Mutations in a nanobody modelled against naphthalene 1,2-dioxygenase

The site addressed here on naphthalene 1,2-dioxygenase from Pseudomonadota posed a problem of mixed chemistry. Acidic side chains lay among aromatic and aliphatic ones, on loops and strands that also offered backbone groups for hydrogen bonding. A binder had to cover the nonpolar surface without stranding polar groups that would otherwise be satisfied by water. All structures and binding effects described here were predicted by computation, and none was measured.

The target sequence was: MSQPTAQKPKRWQYLIDVASLEPNDATPVELGNRVMAVYDTNEGIFVSDARCTHAGANLCDGYFDGKYIECPLHQGLFDATTGKAVAAPVTRNLRLYENRTVDGKLQILV

The starting nanobody sequence was: EVQLVESGGGLVQAGGSLRLSCVASGIGSNLKYMAWYRQPPGNERDWVATILRLGINYADSVKGRFTVSRDNAKNTLYLQMNSLEPEDTATYYCWDIIRQIWGQGTLVTVSS

Residues are numbered sequentially along each chain, not by an antibody scheme. In the starting model, the binder's CDR2 supplied much of the interface. Its L52, R53 and L54 lay against a target patch comprising G62, Y63, E70, Q75 and L77, while T50, I56 and N57 hydrogen-bonded to the target. In CDR1, K32 formed a salt bridge with the target's D65, and Y33 touched L77. Framework residue W47 covered the target's A88 and P89, and in CDR3, I97 met V86 and A87 and I98 met Y68. Each round mutated the parent, meaning the best design so far, and was compared with it. All mutations were in the binder.

Round 1 introduced I56R in CDR2, which came out about level with the parent in the prediction. The isoleucine had made a backbone hydrogen bond to the target's Q75, whereas the arginine found no lasting partner. The binder's L52 and N57 also lost their packing against Q75. In exchange, its Y33 engaged the target's D65 and Y68, and its G55 made a backbone hydrogen bond to E70. These shifts may have offset one another, and the parent was kept.

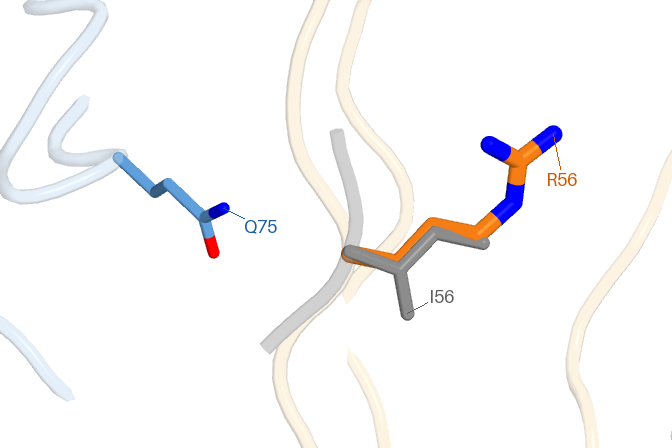
I56R beside the target's Q75, with the old side chain in gray, the new one in orange and target residues in blue. Here and below, any dashes link polar atoms that lie close in one sampled model; a bond that most other predictions lack is treated as absent in the text.

In round 2, G55A in CDR2 came out behind in the prediction. The glycine had only grazed the target's E70 and Q75. Alanine made a backbone hydrogen bond to E70, but the binder's L52 and I56 lost their contacts with Q75. Glycine can adopt backbone angles that are costly for other residues, so even a methyl group may have disturbed the loop.

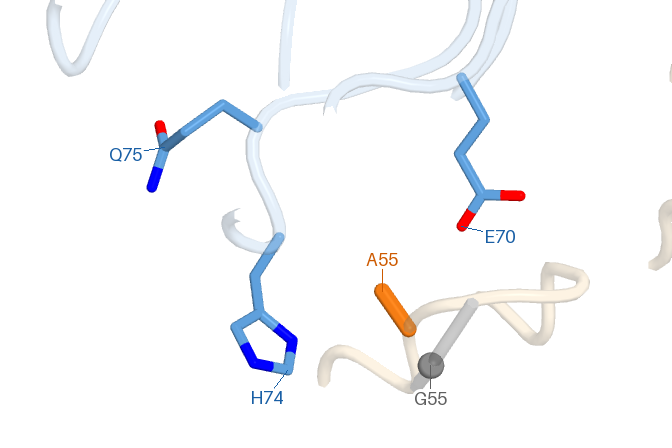
G55A with the target's E70, H74 and Q75.

Y33F, tried in CDR1 in round 3, made little difference to the prediction and was not retained. Phenylalanine kept the tyrosine's contact with the target's L77 and also reached Y63, while the binder's K32 settled against D65. The hydroxyl therefore appeared dispensable in this parent, provided the ring remained.

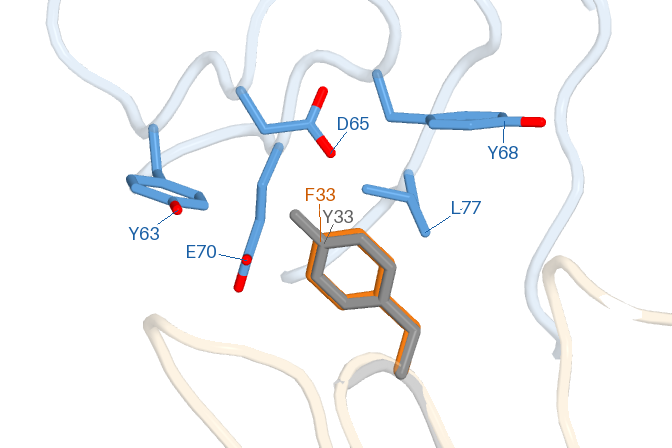
Y33F among the target's Y63, D65, Y68, E70 and L77.

Round 4 tested L54R in CDR2, and the prediction put it far behind. Leucine had nestled against the target's G62, Y63 and E70. Arginine preserved the backbone hydrogen bond to E70, but its side chain left that patch for H74, and the binder's N57 lost its packing with Q75. Despite the nearby acid, the position seemed to need nonpolar cover more than positive charge.

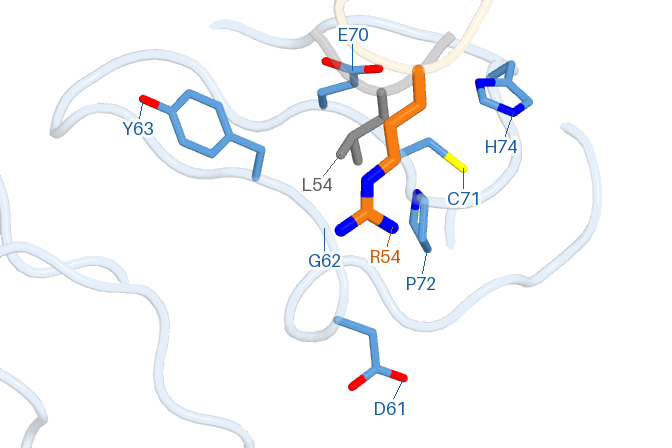
L54R with the target's G62, Y63, E70, P72 and H74.

The CDR2 pair L52N and L54K followed in round 5 and also came out far behind in the prediction. The variant could not be placed reliably on the target, so its contacts were unknown. In the parent, the two leucines had together covered the target's G62, Y63, E70, Q75 and L77. Making both polar plausibly removed the hydrophobic center of the interface, although their separate effects could not be distinguished.

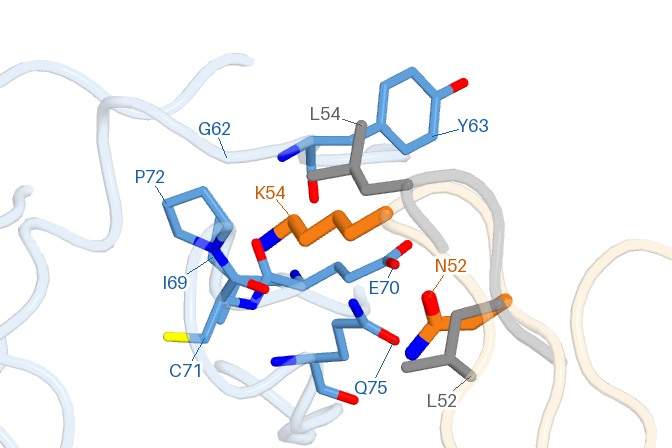
L52N and L54K laid onto the earlier design's pose, near the target's G62, Y63, E70 and Q75.

Round 6 combined I56K and N57S in CDR2, and the pair came out ahead in the prediction. The old residues had made backbone hydrogen bonds to the target's Q75, and N57 had also bonded to the backbone of H74 and touched P89. Lysine merely brushed Q75, and serine sat loosely near Q75, A88 and P89. Elsewhere, hydrogen bonds appeared from the binder's Y33 to the target's D65 and from its G55 backbone to E70. The same bonds had appeared in round 1 without benefit, so the contacts did not fully explain the gain. Both mutations were carried into the new parent.

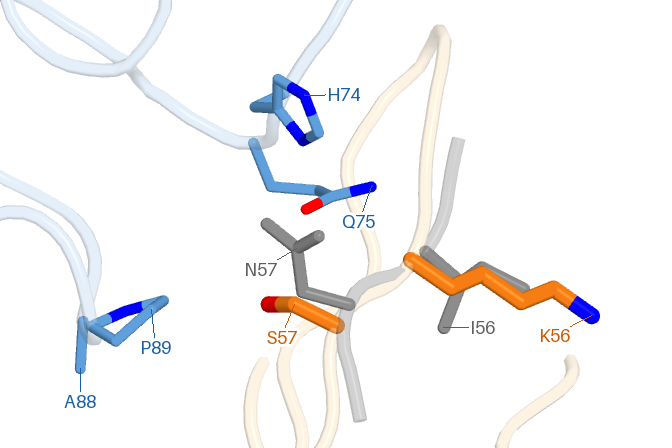
I56K and N57S beside the target's H74, Q75, A88 and P89.

With T50S and K56R in CDR2, round 7 fell behind in the prediction. Threonine had hydrogen-bonded to the backbone of the target's A88, which serine scarcely reached. Arginine gave up the lysine's faint contact with Q75, and the bond from the binder's G55 to the target's E70 disappeared. Threonine's methyl group may have helped orient its hydroxyl, but the loss could not be assigned to one mutation.

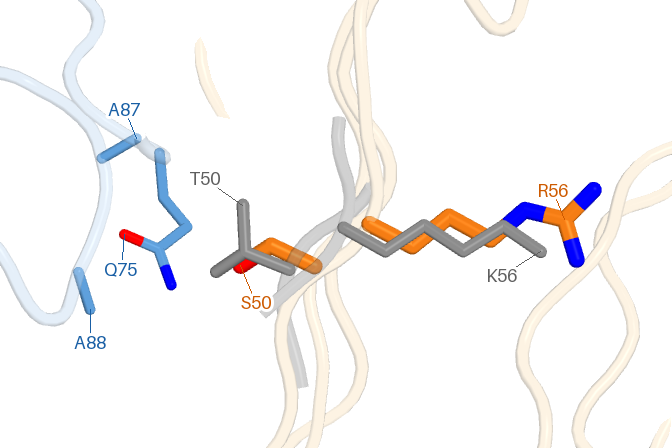
T50S and K56R with the target's Q75, A87 and A88.

Round 8 paired G55Y in CDR2 with I98K in CDR3 and came out far behind in the prediction. No dependable binding geometry emerged. In the parent, G55 had bonded through its backbone to the target's E70, and I98 had rested against Y68. A large ring in place of glycine could have distorted CDR2, in keeping with the cost of alanine there, though the new charge in CDR3 might also have contributed.

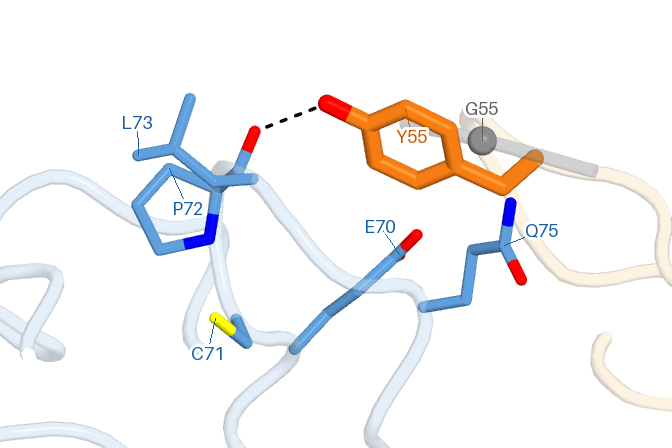
G55Y near the target's E70, C71, P72, L73 and Q75.

For Y33E in CDR1, round 9 returned a prediction far behind the parent. The tyrosine had hydrogen-bonded to the target's D65 and leaned on L77, while the glutamate variant had no trustworthy placement. The mutation removed a ring and brought negative charge toward the acidic D65 and E70, so lost packing and repulsion were both likely causes.

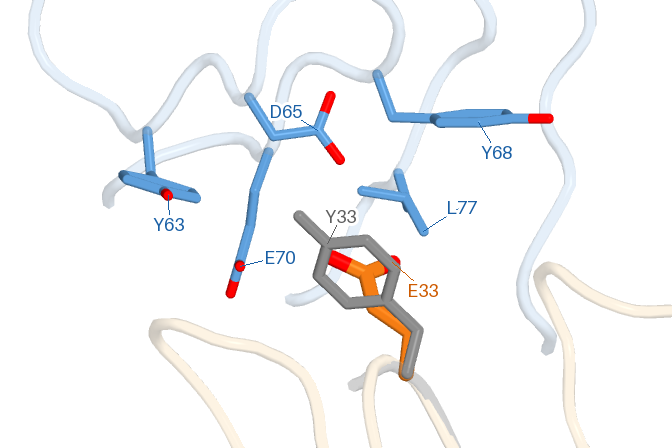
Y33E laid onto the earlier design's pose, among the target's Y63, D65, Y68, E70 and L77.

In round 10, I98Y in CDR3 trailed the parent by a wide margin in the prediction. Tyrosine touched the target's Y68 just as isoleucine had, and the binder's Y33 gained a contact with the same ring. The contacts did not account for the decline, although the larger side chain may have been hard to accommodate.

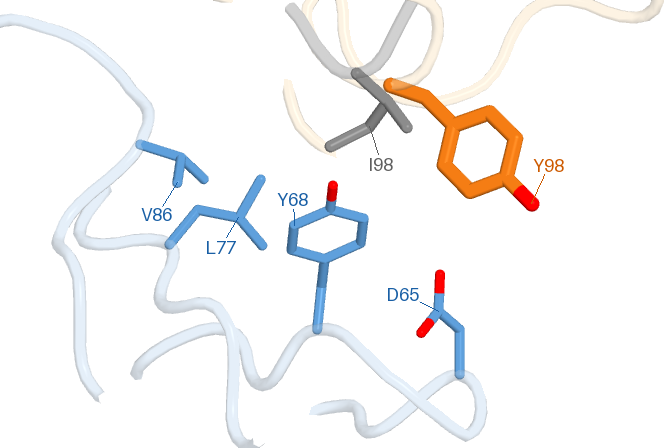
I98Y with the target's D65, Y68, L77 and V86.

Y33I in CDR1 and S57H in CDR2 made up round 11, which came out far behind in the prediction. The position of the binder was too uncertain for new contacts to be read. Isoleucine could supply neither the tyrosine's flat ring nor its hydrogen bond to the target's D65, and histidine added bulk where serine had sat lightly by Q75, A88 and P89. Either change could have been responsible.

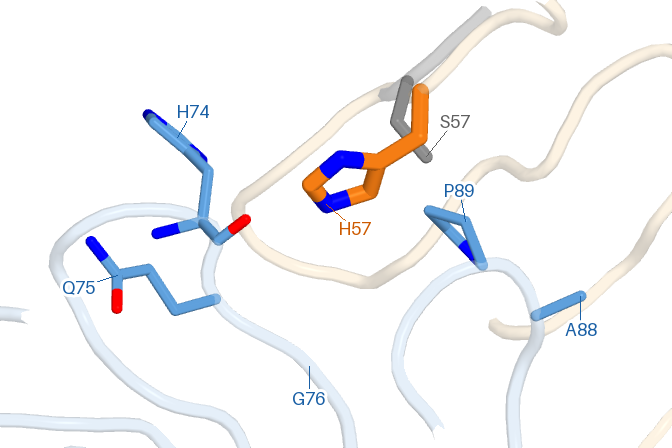
S57H near the target's H74, Q75, G76, A88 and P89.

Round 12 introduced R53V in CDR2, and it came out ahead in the prediction. Valine kept both the arginine's contact with the target's Y63 and its backbone hydrogen bond to E70. The binder's K32 gained a hydrogen bond to Y63, and its L54 reached P72. Arginine had formed no salt bridge here, so a compact, beta-branched residue probably did the same job with less flexibility while letting its neighbors settle. This variant became the parent.

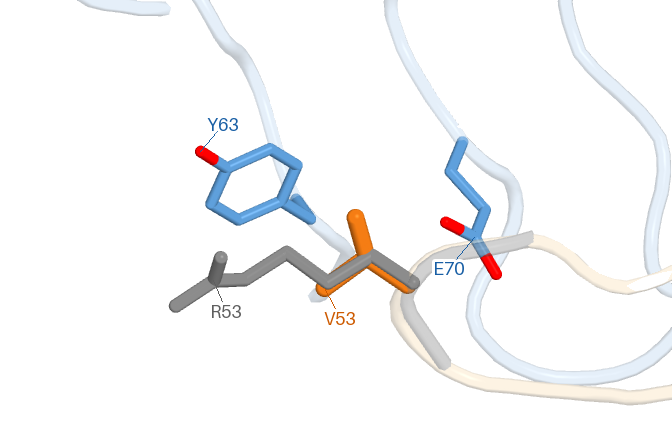
R53V against the target's Y63 and E70.

Round 13 brought S57E in CDR2 together with I98L in CDR3, and the prediction was essentially unchanged. In this parent, serine lay against the target's P89. Glutamate kept that contact and added packing and a hydrogen bond with H74, while leucine replaced isoleucine against Y68. The new bond may have only repaid the cost of taking a carboxylate partly out of water. Neither mutation was kept.

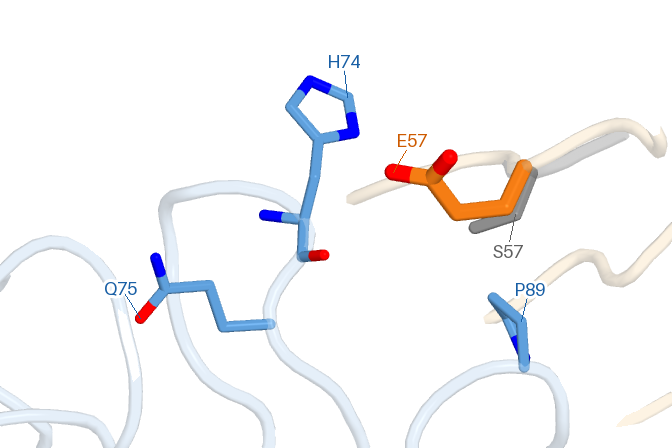
S57E with the target's H74, Q75 and P89.

L52I, made in CDR2 in round 14, came out behind in the prediction. Isoleucine still met the target's E70 and Q75 but no longer reached L77. The binder's V53 gained packing against E70, but the hydrogen bonds from its K32 to Y63 and its G55 to E70 were lost. Because the two side chains are isomers, the result pointed to shape, with leucine's more distant branch apparently fitting better.

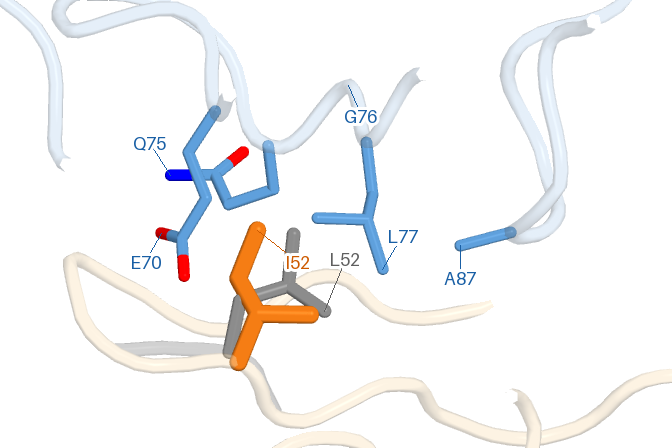
L52I among the target's E70, Q75, G76, L77 and A87.

Round 15 tested I98L alone in CDR3, and it finished level with the parent in the prediction. Leucine took over the contact with the target's Y68, and nothing else shifted. Branching seemed unimportant here, and the result suggested that S57E had also been roughly neutral in round 13.

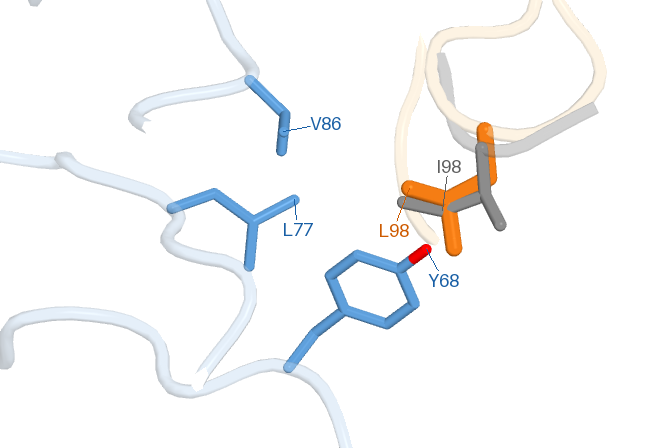
I98L beside the target's Y68, L77 and V86.

In round 16, the prediction placed T50F in CDR2 far behind. Phenylalanine pressed against the target's A87 and A88 but could not make threonine's hydrogen bond to the A88 backbone. The binder's W47 also lost contact with A88, and its I97 with V86. The ring probably acted as a wedge, displacing its neighbors from the target loop.

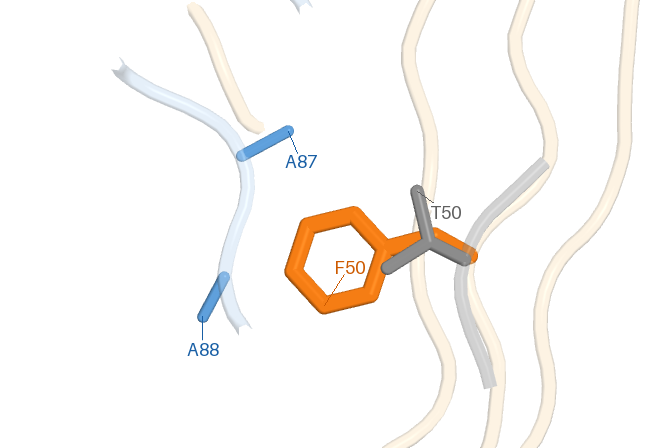
T50F against the target's A87 and A88.

I98S in CDR3, the mutation of round 17, came out neither ahead nor behind in the prediction. Serine still touched the target's Y68, although the binder's K32 lost its hydrogen bond to Y63. With leucine and serine tolerated and tyrosine not, excess bulk appeared to matter more here than hydrophobicity. The parent was retained.

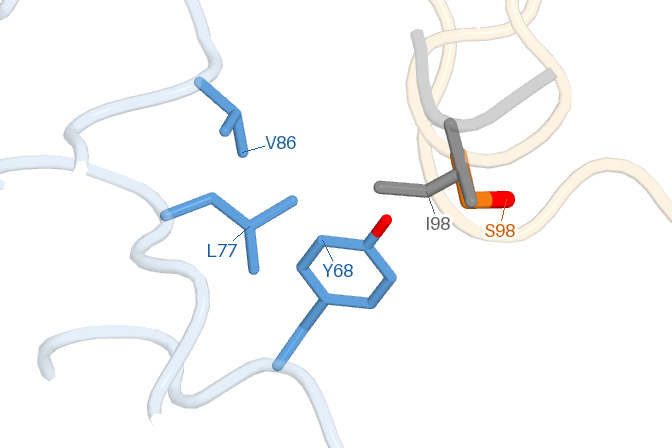
I98S beside the target's Y68, L77 and V86.

Round 18 restored the starting CDR2 residues through K56I and S57N, and came out about even in the prediction. Isoleucine grazed the target's H74, where lysine had grazed Q75. Asparagine kept serine's contact with P89 and regained its hydrogen bond to the H74 backbone, while the bond from the binder's K32 to Y63 was lost. The advantage seen in round 6 was thus not evident once V53 was present, suggesting that the gains were not simply additive. The parent kept K56 and S57.

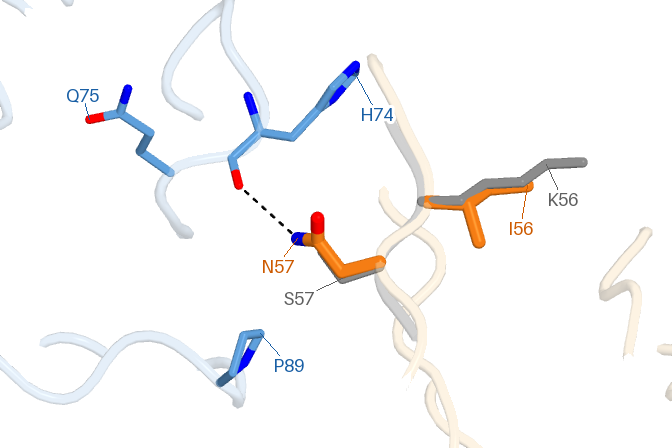
K56I and S57N with the target's H74, Q75 and P89.

Round 19 combined Y33R in CDR1 with I97F in CDR3 and came out behind in the prediction. Arginine kept the contact with the target's L77 and formed salt bridges with D65 and E70, but gave up the tyrosine's packing against D65 and Y68. Phenylalanine added A88 to isoleucine's contacts with V86 and A87, and the binder's V53 gained packing against E70. However, its K32 lost both the salt bridge with D65 and the hydrogen bond to Y63, and its L54 left P72. Arginine may have competed with K32 for the same acid, although neither mutation was tested alone.

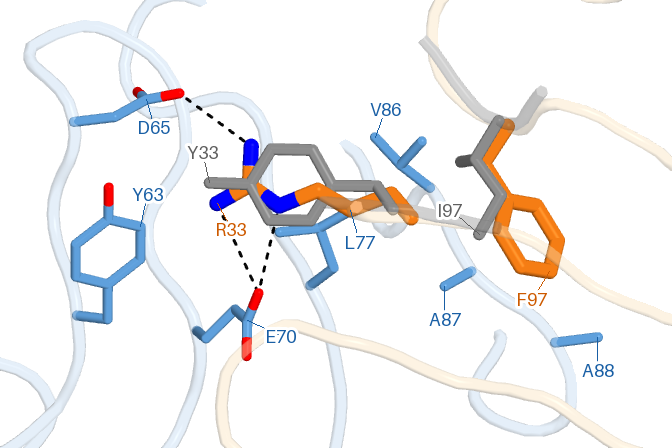
Y33R and I97F with the target's Y63, D65, E70, L77, V86, A87 and A88.

The best design overall was the round 12 variant, carrying R53V, I56K and N57S. It came out far ahead of the starting nanobody in the prediction, and its interface was modelled with confidence.

Its sequence was: EVQLVESGGGLVQAGGSLRLSCVASGIGSNLKYMAWYRQPPGNERDWVATILVLGKSYADSVKGRFTVSRDNAKNTLYLQMNSLEPEDTATYYCWDIIRQIWGQGTLVTVSS

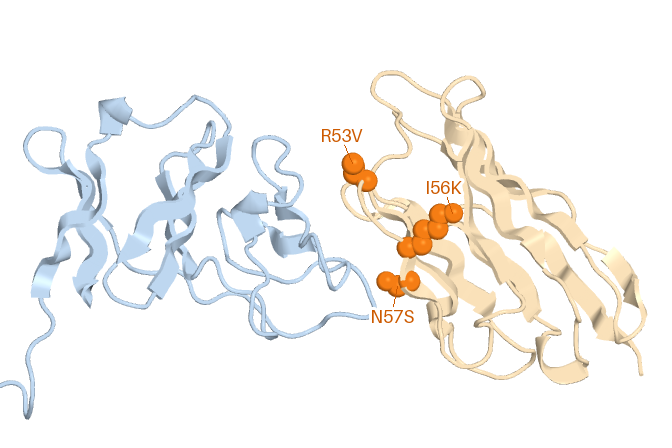
The whole final complex, with the target in pale blue, the binder in pale orange and the side chains that differ from the start as orange spheres.

The predictions favored a binder with a compact, nonpolar CDR2 held against the target's E70 by backbone hydrogen bonds from positions 53 to 55. They favored leucine at 52 to reach the target's L77, valine at 53 against Y63, leucine at 54 over G62, Y63 and P72, and glycine at 55. On one side, an aromatic ring at binder position 33 covered L77 while K32 paired with D65. On the other, threonine at 50 bonded to the A88 backbone, flanked by W47 and I97, whose individual contributions were not tested. Binder positions 56, 57 and 98 tolerated several residues. The changes to avoid, on these predictions, were positive charge at 54, negative charge at 33, early branching at 52, a side chain at 55, and aromatic bulk at 50 or 98.